# Minibinder variants against an Odoribacter sigma factor

The target is a sigma-70 family RNA polymerase sigma factor from Odoribacter.

Target sequence: MEEKDYALISDRELVDRLLIGDEEIVRYLFFDKCTPMFNYILHRFCPCQLDKNELINELYLYLQSDNWYKLRQFDFRSKLTTWLTVVAVRFFQKRKGVLMDYRNQSAPIKEEEKVFDFLPELISKMDVWNAIRKMNNERYRQVLVDLELKDLDPKVLAREMNVTVENLYNIRHRAVKQLIAVIREEEHYV

Starting binder sequence: GKEKGKKLLAYMKENASPEDAEVVEVAQEYFNSYMDEEYLNELVNALKEESPELKDLAEEFYQ

Modelled complex:
């Protein structure tokens, strides 16, 4: 597949092709390869339903500006994706006001199919993230973050936790039940 | 190697401006979340390249 061919491209070649405006490399790097990293960062700053492709496009345009001035400073002392992680964190940090505007526009009308499938009341994605952060059980909290927010492969996570995939899903089930209880307590006092 | 990278990242978080400390924190959270301990040295290099303050702190740390 064409995507596997992109995965074999060196960082230096990726940069060279970005600098000449190769749209296929832009699409691969920003909207495929790095999307999980960008999604994590966006959720970290604003845990709500966002139009992530629009925000990633803003990062791309920022990097493209002034003939790729920022990218031309990259000196290959790290992997390109590691450098892009740092750049993305700073970019979205400086745009927290824009992210708050997206939160208000993306208010809780739209349900999140993963976690929200277990929550019959209307709630915002931000309220779910805040509830996860309030959970007392670290193992449950980390499982929800890894599976629901980061979209990590359950097989990989189970191996890293030294549990079976079946056990991971049982842990997830218990974590979701605790999350629902936390959310219902918060709504009683709002 | 790894121990120096962890100590340098902690030094950066403790001594940087609030803005740069947050960049270190969020980037480190991402890499820890993917259990990618091999990237500590690369993360340090990316931070130094992106932030003059963090580069200065790294030079201080290694004096």
């Amino acid at each position: 597949m064409e995507e596997k061919d992109y995965a074999l491209i060196s960082d230096r070649e990726l940069v060279d092709r970005l600098l000449i405006g190769d749209e296929e490399i832009v699409r691969y790097l920003f909207f495929d390869k790095c999307t999980p990293m960008f999604n994590y960062i966006l959720h970290r700053f604003c845990p709500c339903q966002l139009d992530k492709n629009e925000l990633i496009n803003e990062l791309y345009l920022y990097l493209q500006s002034d003939n790729w001035y920022k990218l031309r400073q990259f000196d290959f002392r790290s992997k390109l994706t590691t450098w892009l992680t740092v750049v993305a964190v700073r970019f979205f940090q400086k745009r927290k006001g824009v992210l708050m505007d997206y939160r208000n526009q993306s208010a809780p009308i739209k349900e999140e199919e993963k976690v929200f499938d277990f929550l019959p009341e209307l709630i915002s994605k931000m309220d779910v993230w805040n509830a996860i952060r309030k959970m007392n059980n670290e193992r449950y909290r980390q499982v929800l973050v890894d599976l629901e927010l980061k979209d990590l492969d359950p097989k990989v996570l189970a191996r890293e936790m030294n549990v079976t995939v079946e056990n991971l899903y049982n842990i997830r089930h218990r974590a979701v039940k605790q999350l629902i209880a936390v959310i219902r307590e918060e709504e009683h006092y709002v | 190697g790894k121990e120096k990278g962890k100590k340098l990242l902690a030094y950066m978080k403790e001594n940087a401006s609030p803005e740069d400390a947050e960049v270190v924190e969020v980037a480190q959270e991402y890499f820890n979340s993917y259990m990618d301990e091999e990237y500590l040295n690369e993360l340090v290099n990316a931070l130094k390249e992106e932030s003059p303050e963090l580069k200065d702190l790294a030079e201080e740390f290694y004096q």

All structures and outcomes here come from computation, and none has been measured experimentally.

1. E22W+Y34M ranks worse than the starting design, which remains the baseline. On binder helix 2, Glu22 hydrogen-bonds to target Gln93 and forms a salt bridge with Lys96, whereas tryptophan only rests against Gln93. The binder shifts, and its Glu25 loses a salt bridge to target Arg44. Loop position 34 has little contact in either form, so the lost polar pairing is the likelier cause, though the swaps are not separated.

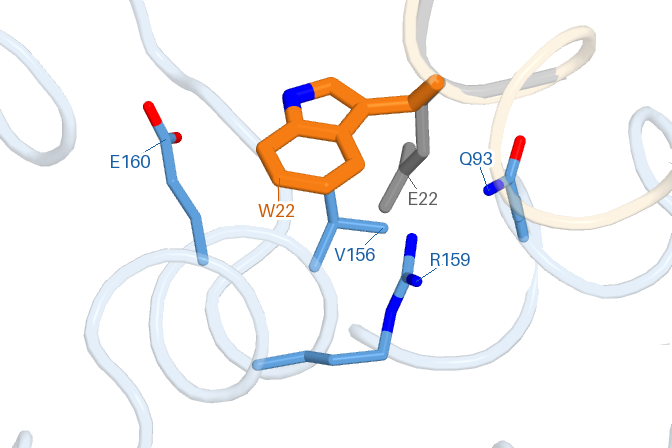
E22W with target Gln93, Val156, Arg159 and Glu160, showing the old side chain in gray, the new in orange and target residues in blue. These views use one predicted model apiece and draw its polar contacts as dashes; the discussion ignores those that don't recur across predictions.

2. V23L ranks better and becomes the baseline. Val23, on binder helix 2, lies against target Val89 and Arg90; leucine keeps both and also reaches Val86. The longer nonpolar side chain probably covers this hydrophobic stretch of target helix more fully.

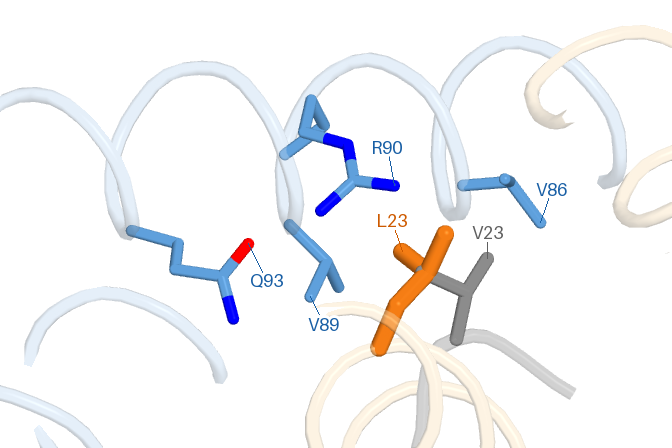
V23L beside target Val86, Val89, Arg90 and Gln93.

3. S51T is computed to be unfavorable and is dropped. Serine and threonine alike only graze target Arg90 from this binder loop. The neighboring binder Glu50 loses its salt bridge to Arg90, perhaps disturbed by the added methyl group, but the contacts do not establish why the rank falls.

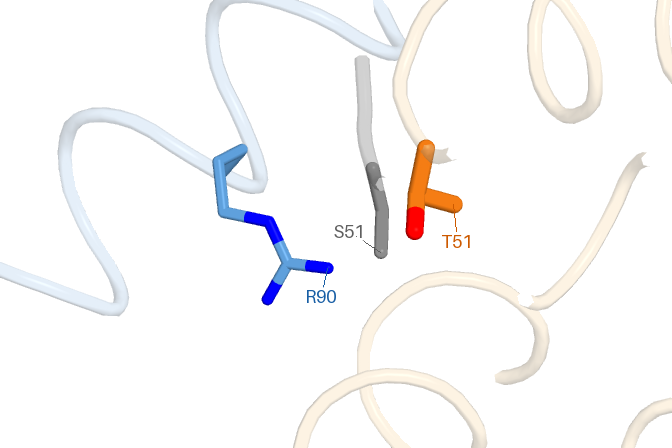
S51T near target Arg90.

4. E29F+E49L ranks far below the baseline. Binder Glu29 hydrogen-bonds to target Tyr40 and pairs with Arg44, while phenylalanine keeps only the packing against Tyr40. On binder helix 3, Leu49 trades hydrogen bonds to target Trp83 and the Phe74 and Asp75 backbone for nonpolar contact with Phe74 and Trp83. The pose also shifts. Hydrophobic contact seems a poor substitute for these polar bonds, although either swap could be responsible.

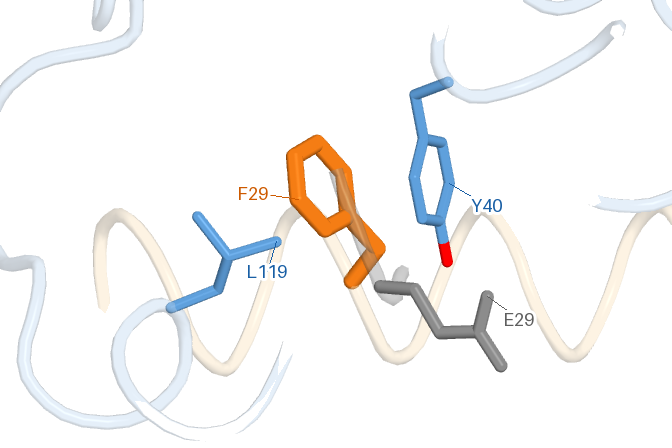
E29F with target Tyr40 and Leu119.

5. The E22Q+A27W mutant ranks far worse. Binder Gln22 still hydrogen-bonds to target Gln93 but has no charge to pair with Lys96. Binder Ala27 scarcely reaches the target, whereas tryptophan meets target Met37, Thr82, Thr85 and Val86, and binder Leu23 loses its contact with Val86. The large ring may crowd an existing fit, or the missing charge may be to blame. The baseline stands.

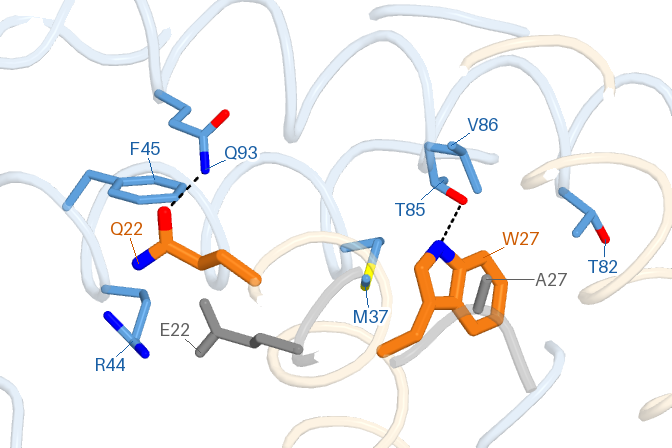
E22Q+A27W among target Met37, Phe45, Thr82, Thr85, Val86 and Gln93.

6. With L47V the design ranks lower, so leucine stays. Both side chains reach from binder helix 3 to target Val86, and no lost contact explains the result. Valine is a carbon smaller and may fill the space less well.

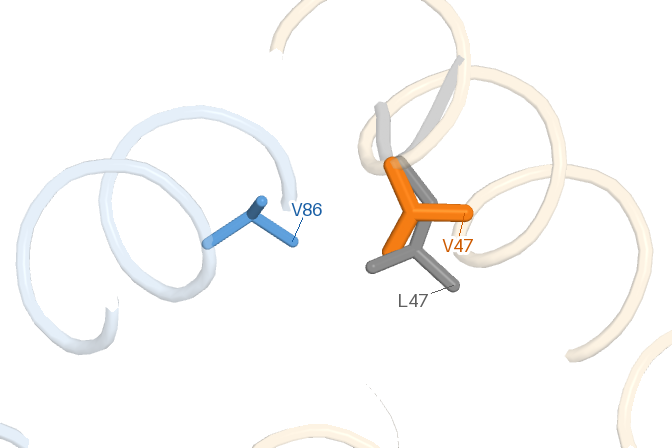
L47V against target Val86.

7. L23Q+E25D+E29V+E49M is computed to be strongly unfavorable and is set aside. Binder Gln23 gains hydrogen bonds to target Arg90 and the Val86 backbone, but puts a polar amide where leucine covered nonpolar surface. Binder Asp25 keeps its salt bridge to target Arg44, while Val29 can neither pair with that arginine nor hydrogen-bond to target Tyr40. Binder Met49 exchanges hydrogen bonds for packing around target Phe74 and Trp83. The cost cannot be assigned to any one swap.

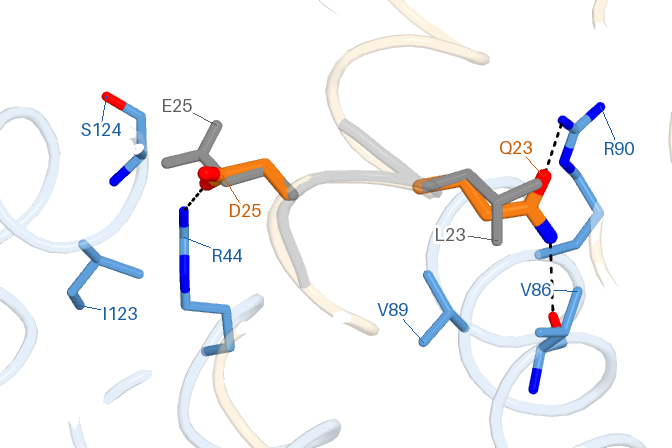
L23Q+E25D with target Arg44, Val86, Val89 and Arg90.

8. V26S ranks far lower than the baseline. Val26, on binder helix 2, nestles against target Arg44 and Val89; the small, polar serine only brushes Phe45 and Val89. Binder Glu25 and Glu29 also lose their bonds to target Arg44 and Tyr40, respectively. This single swap suggests that valine both fills a hydrophobic spot and helps position its polar neighbors.

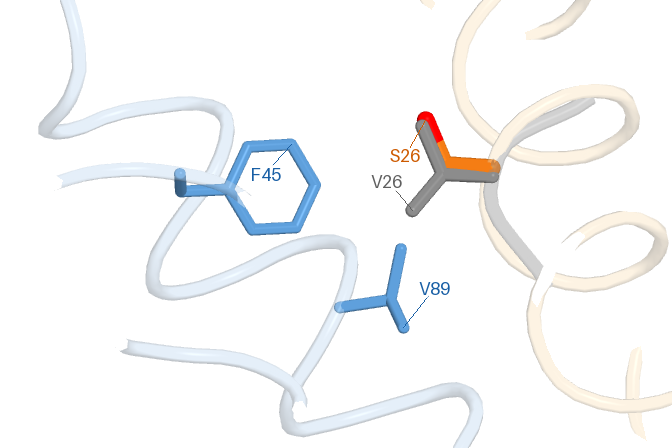
V26S near target Phe45 and Val89.

9. Y30W+N32G ranks higher, and both swaps enter the baseline. Tyr30, late in binder helix 2, contacts target Met37 and Tyr40. Tryptophan keeps these, extends to target Pro36, Thr85, Lys125, Met126 and Trp129, and makes a backbone hydrogen bond to Ser124. In the binder loop, Asn32 has no lasting contact and Gly32 just skims target Ser124. The broader ring, the backbone freedom of glycine or both could account for the gain.

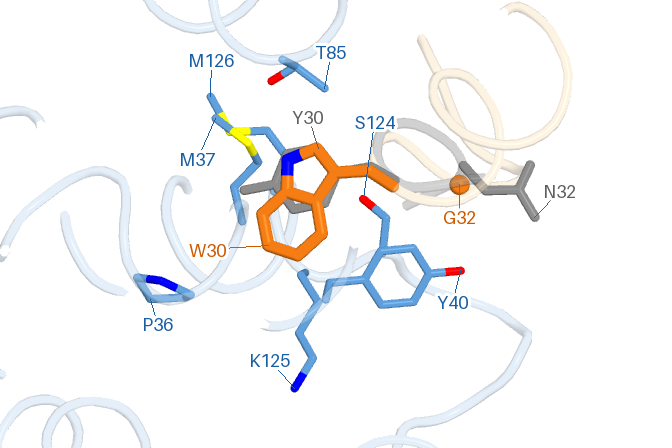
Y30W+N32G with target Pro36, Met37, Tyr40, Thr85, Ser124, Lys125 and Met126.

10. K7A+W30Y+Y34G+Y39Q is computed to be favorable and becomes the baseline. The restored binder Tyr30 gives up the wider reach of tryptophan, retaining target Met37 and Tyr40 and forming a backbone-to-backbone hydrogen bond with Met126. Binder position 7 has no stable contact in either form, and positions 34 and 39 lose only glancing contacts with target Asp127 and Lys79. The contacts do not explain the gain, and with several swaps together it does not show that tyrosine outranks tryptophan.

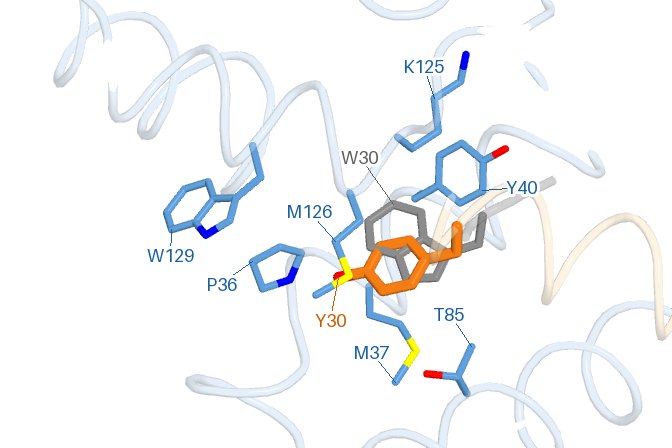
W30Y with target Pro36, Met37, Tyr40, Thr85, Lys125, Met126 and Trp129.

11. E49Q ranks about level with the baseline and is not kept. Binder Glu49 hydrogen-bonds to the backbone of target Phe74 but lies near the similarly charged Asp75. Glutamine removes that repulsion and bonds to the target Gln73 backbone instead, while binder Glu50 loses its salt bridge to target Arg90. These effects may cancel, or each may be small.

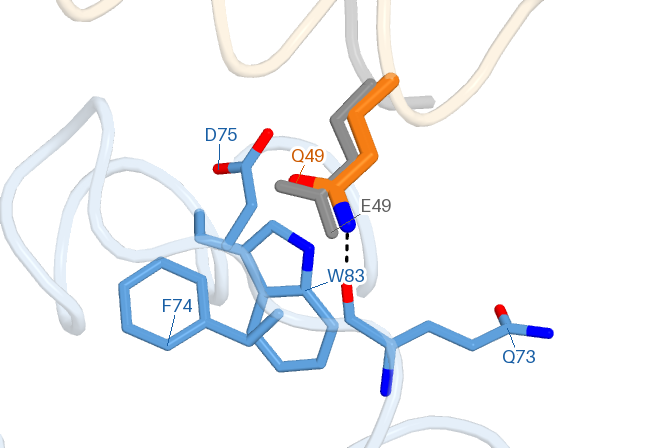
E49Q beside target Gln73, Phe74, Asp75 and Trp83.

12. L47I leaves the rank essentially unchanged, and the baseline keeps Leu47. Isoleucine contacts target Val86 as leucine does. Since these side chains are equal in size and valine ranks lower, nonpolar volume appears to matter more here than branching.

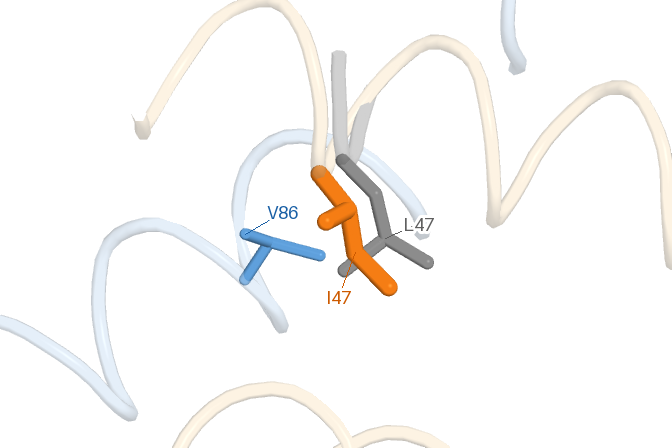
L47I against target Val86.

13. The S33P mutant ranks about the same and is not carried forward. Ser33, in the binder loop, has no consistent target partner. Proline settles against target Leu122 and Ile123, while binder Glu42 loses contact with target Lys79. The added nonpolar contact brings no evident net benefit.

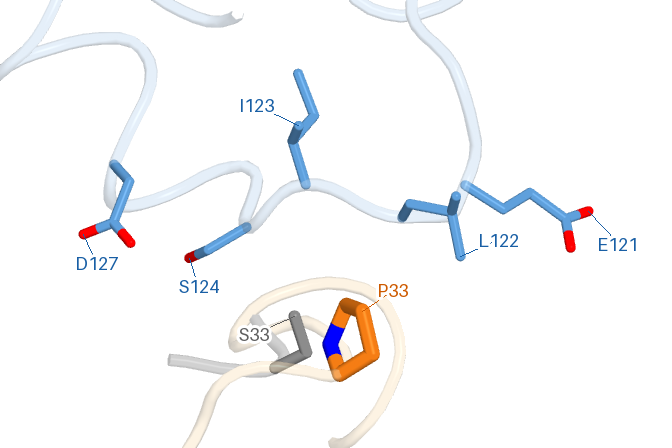
S33P near target Glu121, Leu122, Ile123, Ser124 and Asp127.

14. E25D is computed to be roughly neutral, so Glu25 stays. The shorter acid preserves the salt bridge to target Arg44, though binder Glu22 no longer packs against target Gln93. Side-chain length seems unimportant at position 25 while the charge pair holds.

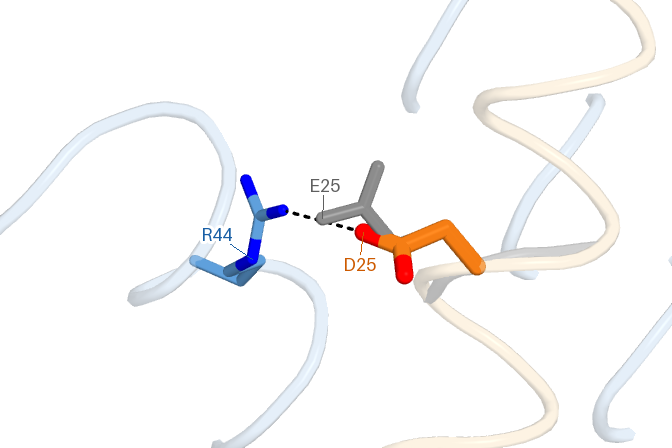
E25D with target Arg44.

15. E42Q+E49Q ranks on a par with the baseline, which is retained. On binder helix 3, Gln42 lies against target Ser78 and Lys79 just as glutamate does, suggesting that this contact needs no negative charge. Binder Gln49 moves its hydrogen bond to the target Gln73 backbone and touches Asp75. Binder Glu29 and Glu50 lose their bonds to target Tyr40 and Arg90, respectively, at no apparent net cost.

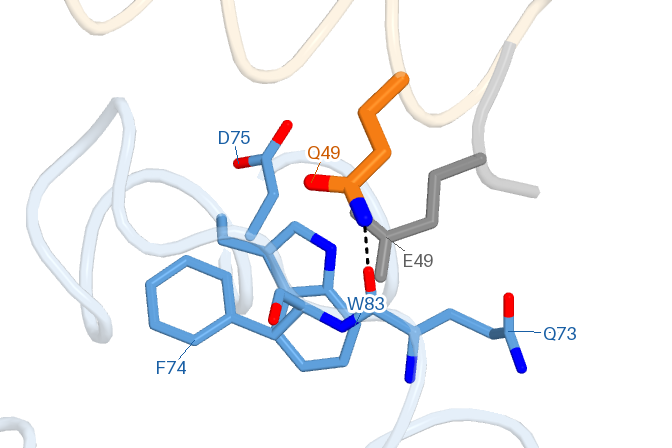
E49Q among target Gln73, Phe74, Asp75 and Trp83.

16. E19L+E22D+L23D+E42R ranks far worse and is dropped. The mutant cannot be placed reliably on the target, so only the old contacts offer clues. Binder Asp23 puts a charge where leucine meets target Val86 and Val89, Asp22 shortens the reach toward target Gln93 and Lys96, and Arg42 could repel target Lys79. Binder Glu19 makes a backbone hydrogen bond with target Gln93, whose fate with leucine is unknown. Any of these swaps may contribute.

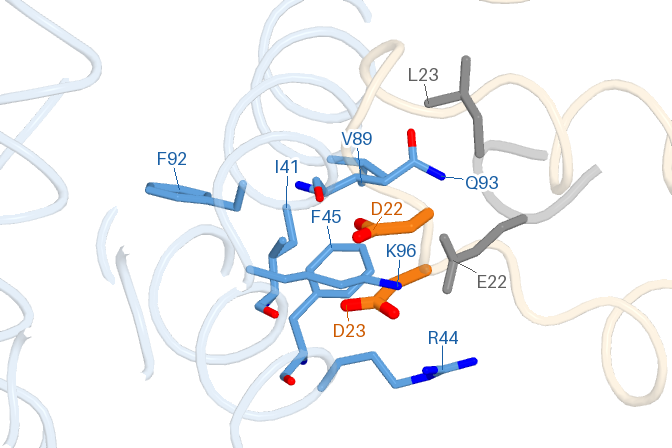
L23D+E22D laid onto the baseline pose, with target Arg44, Phe45, Val89, Phe92, Gln93 and Lys96.

17. V24L+E42Q+V44I+E49Q makes little difference to the rank and is not adopted. Binder positions 24 and 44 make no sustained target contact before or after gaining a carbon. Binder Gln42 keeps target Ser78 and Lys79, and Gln49 bonds to the target Gln73 backbone while resting on Phe74 and Asp75. The salt bridge from binder Glu50 to target Arg90 again disappears without a net penalty.

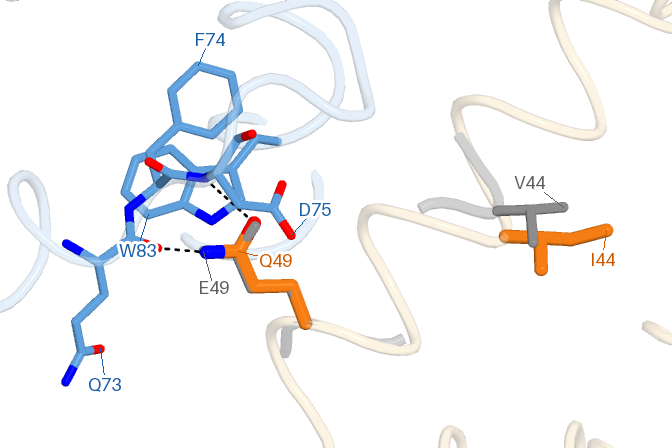
E49Q+V44I with target Gln73, Phe74, Asp75 and Trp83.

The best design is mutant 10, which differs from the start by K7A+V23L+N32G+Y34G+Y39Q. It ranks far better than the start, and its interface is predicted with confidence.

Final binder sequence: GKEKGKALLAYMKENASPEDAELVEVAQEYFGSGMDEEQLNELVNALKEESPELKDLAEEFYQ

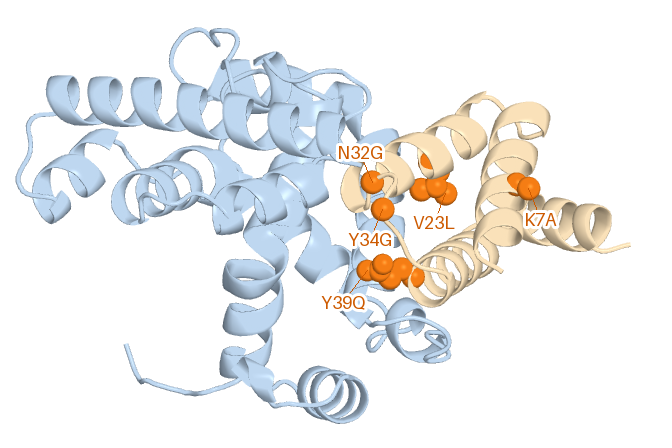
The final complex, with the target pale blue, the binder pale orange and side chains that differ from the start as orange spheres.

Against this target, the predictions favor a nonpolar center on binder helices 2 and 3. Leucine at 23 covers target Val86, Val89 and Arg90; valine at 26 meets target Arg44, Phe45 and Val89; and leucine or isoleucine at 47 sits on target Val86. An aromatic ring at 30 lies against target Met37 and Tyr40, while binder Phe31, never varied, contacts target Thr82, Thr85 and Met126. Glycines at binder loop positions 32 and 34 accompany gains but are not tested alone.

Around that center, the predictions favor acidic side chains facing the target's basic ones: binder Glu22 toward target Lys96, and Glu29 and either acid at 25 toward target Arg44. The evidence for 22 and 29 comes only from combined swaps. Binder Asp20 and Glu50 pair with target Arg90, although the Glu50 bridge can lapse without a lower rank, and positions 42 and 49 tolerate glutamine.

The predictions argue against shrinking binder positions 26 or 47. Less certainly, they also disfavor polar residues at 23, tryptophan at 27 and hydrophobic replacements for the acids at 22 and 29. Extra contact alone does not reliably raise the rank.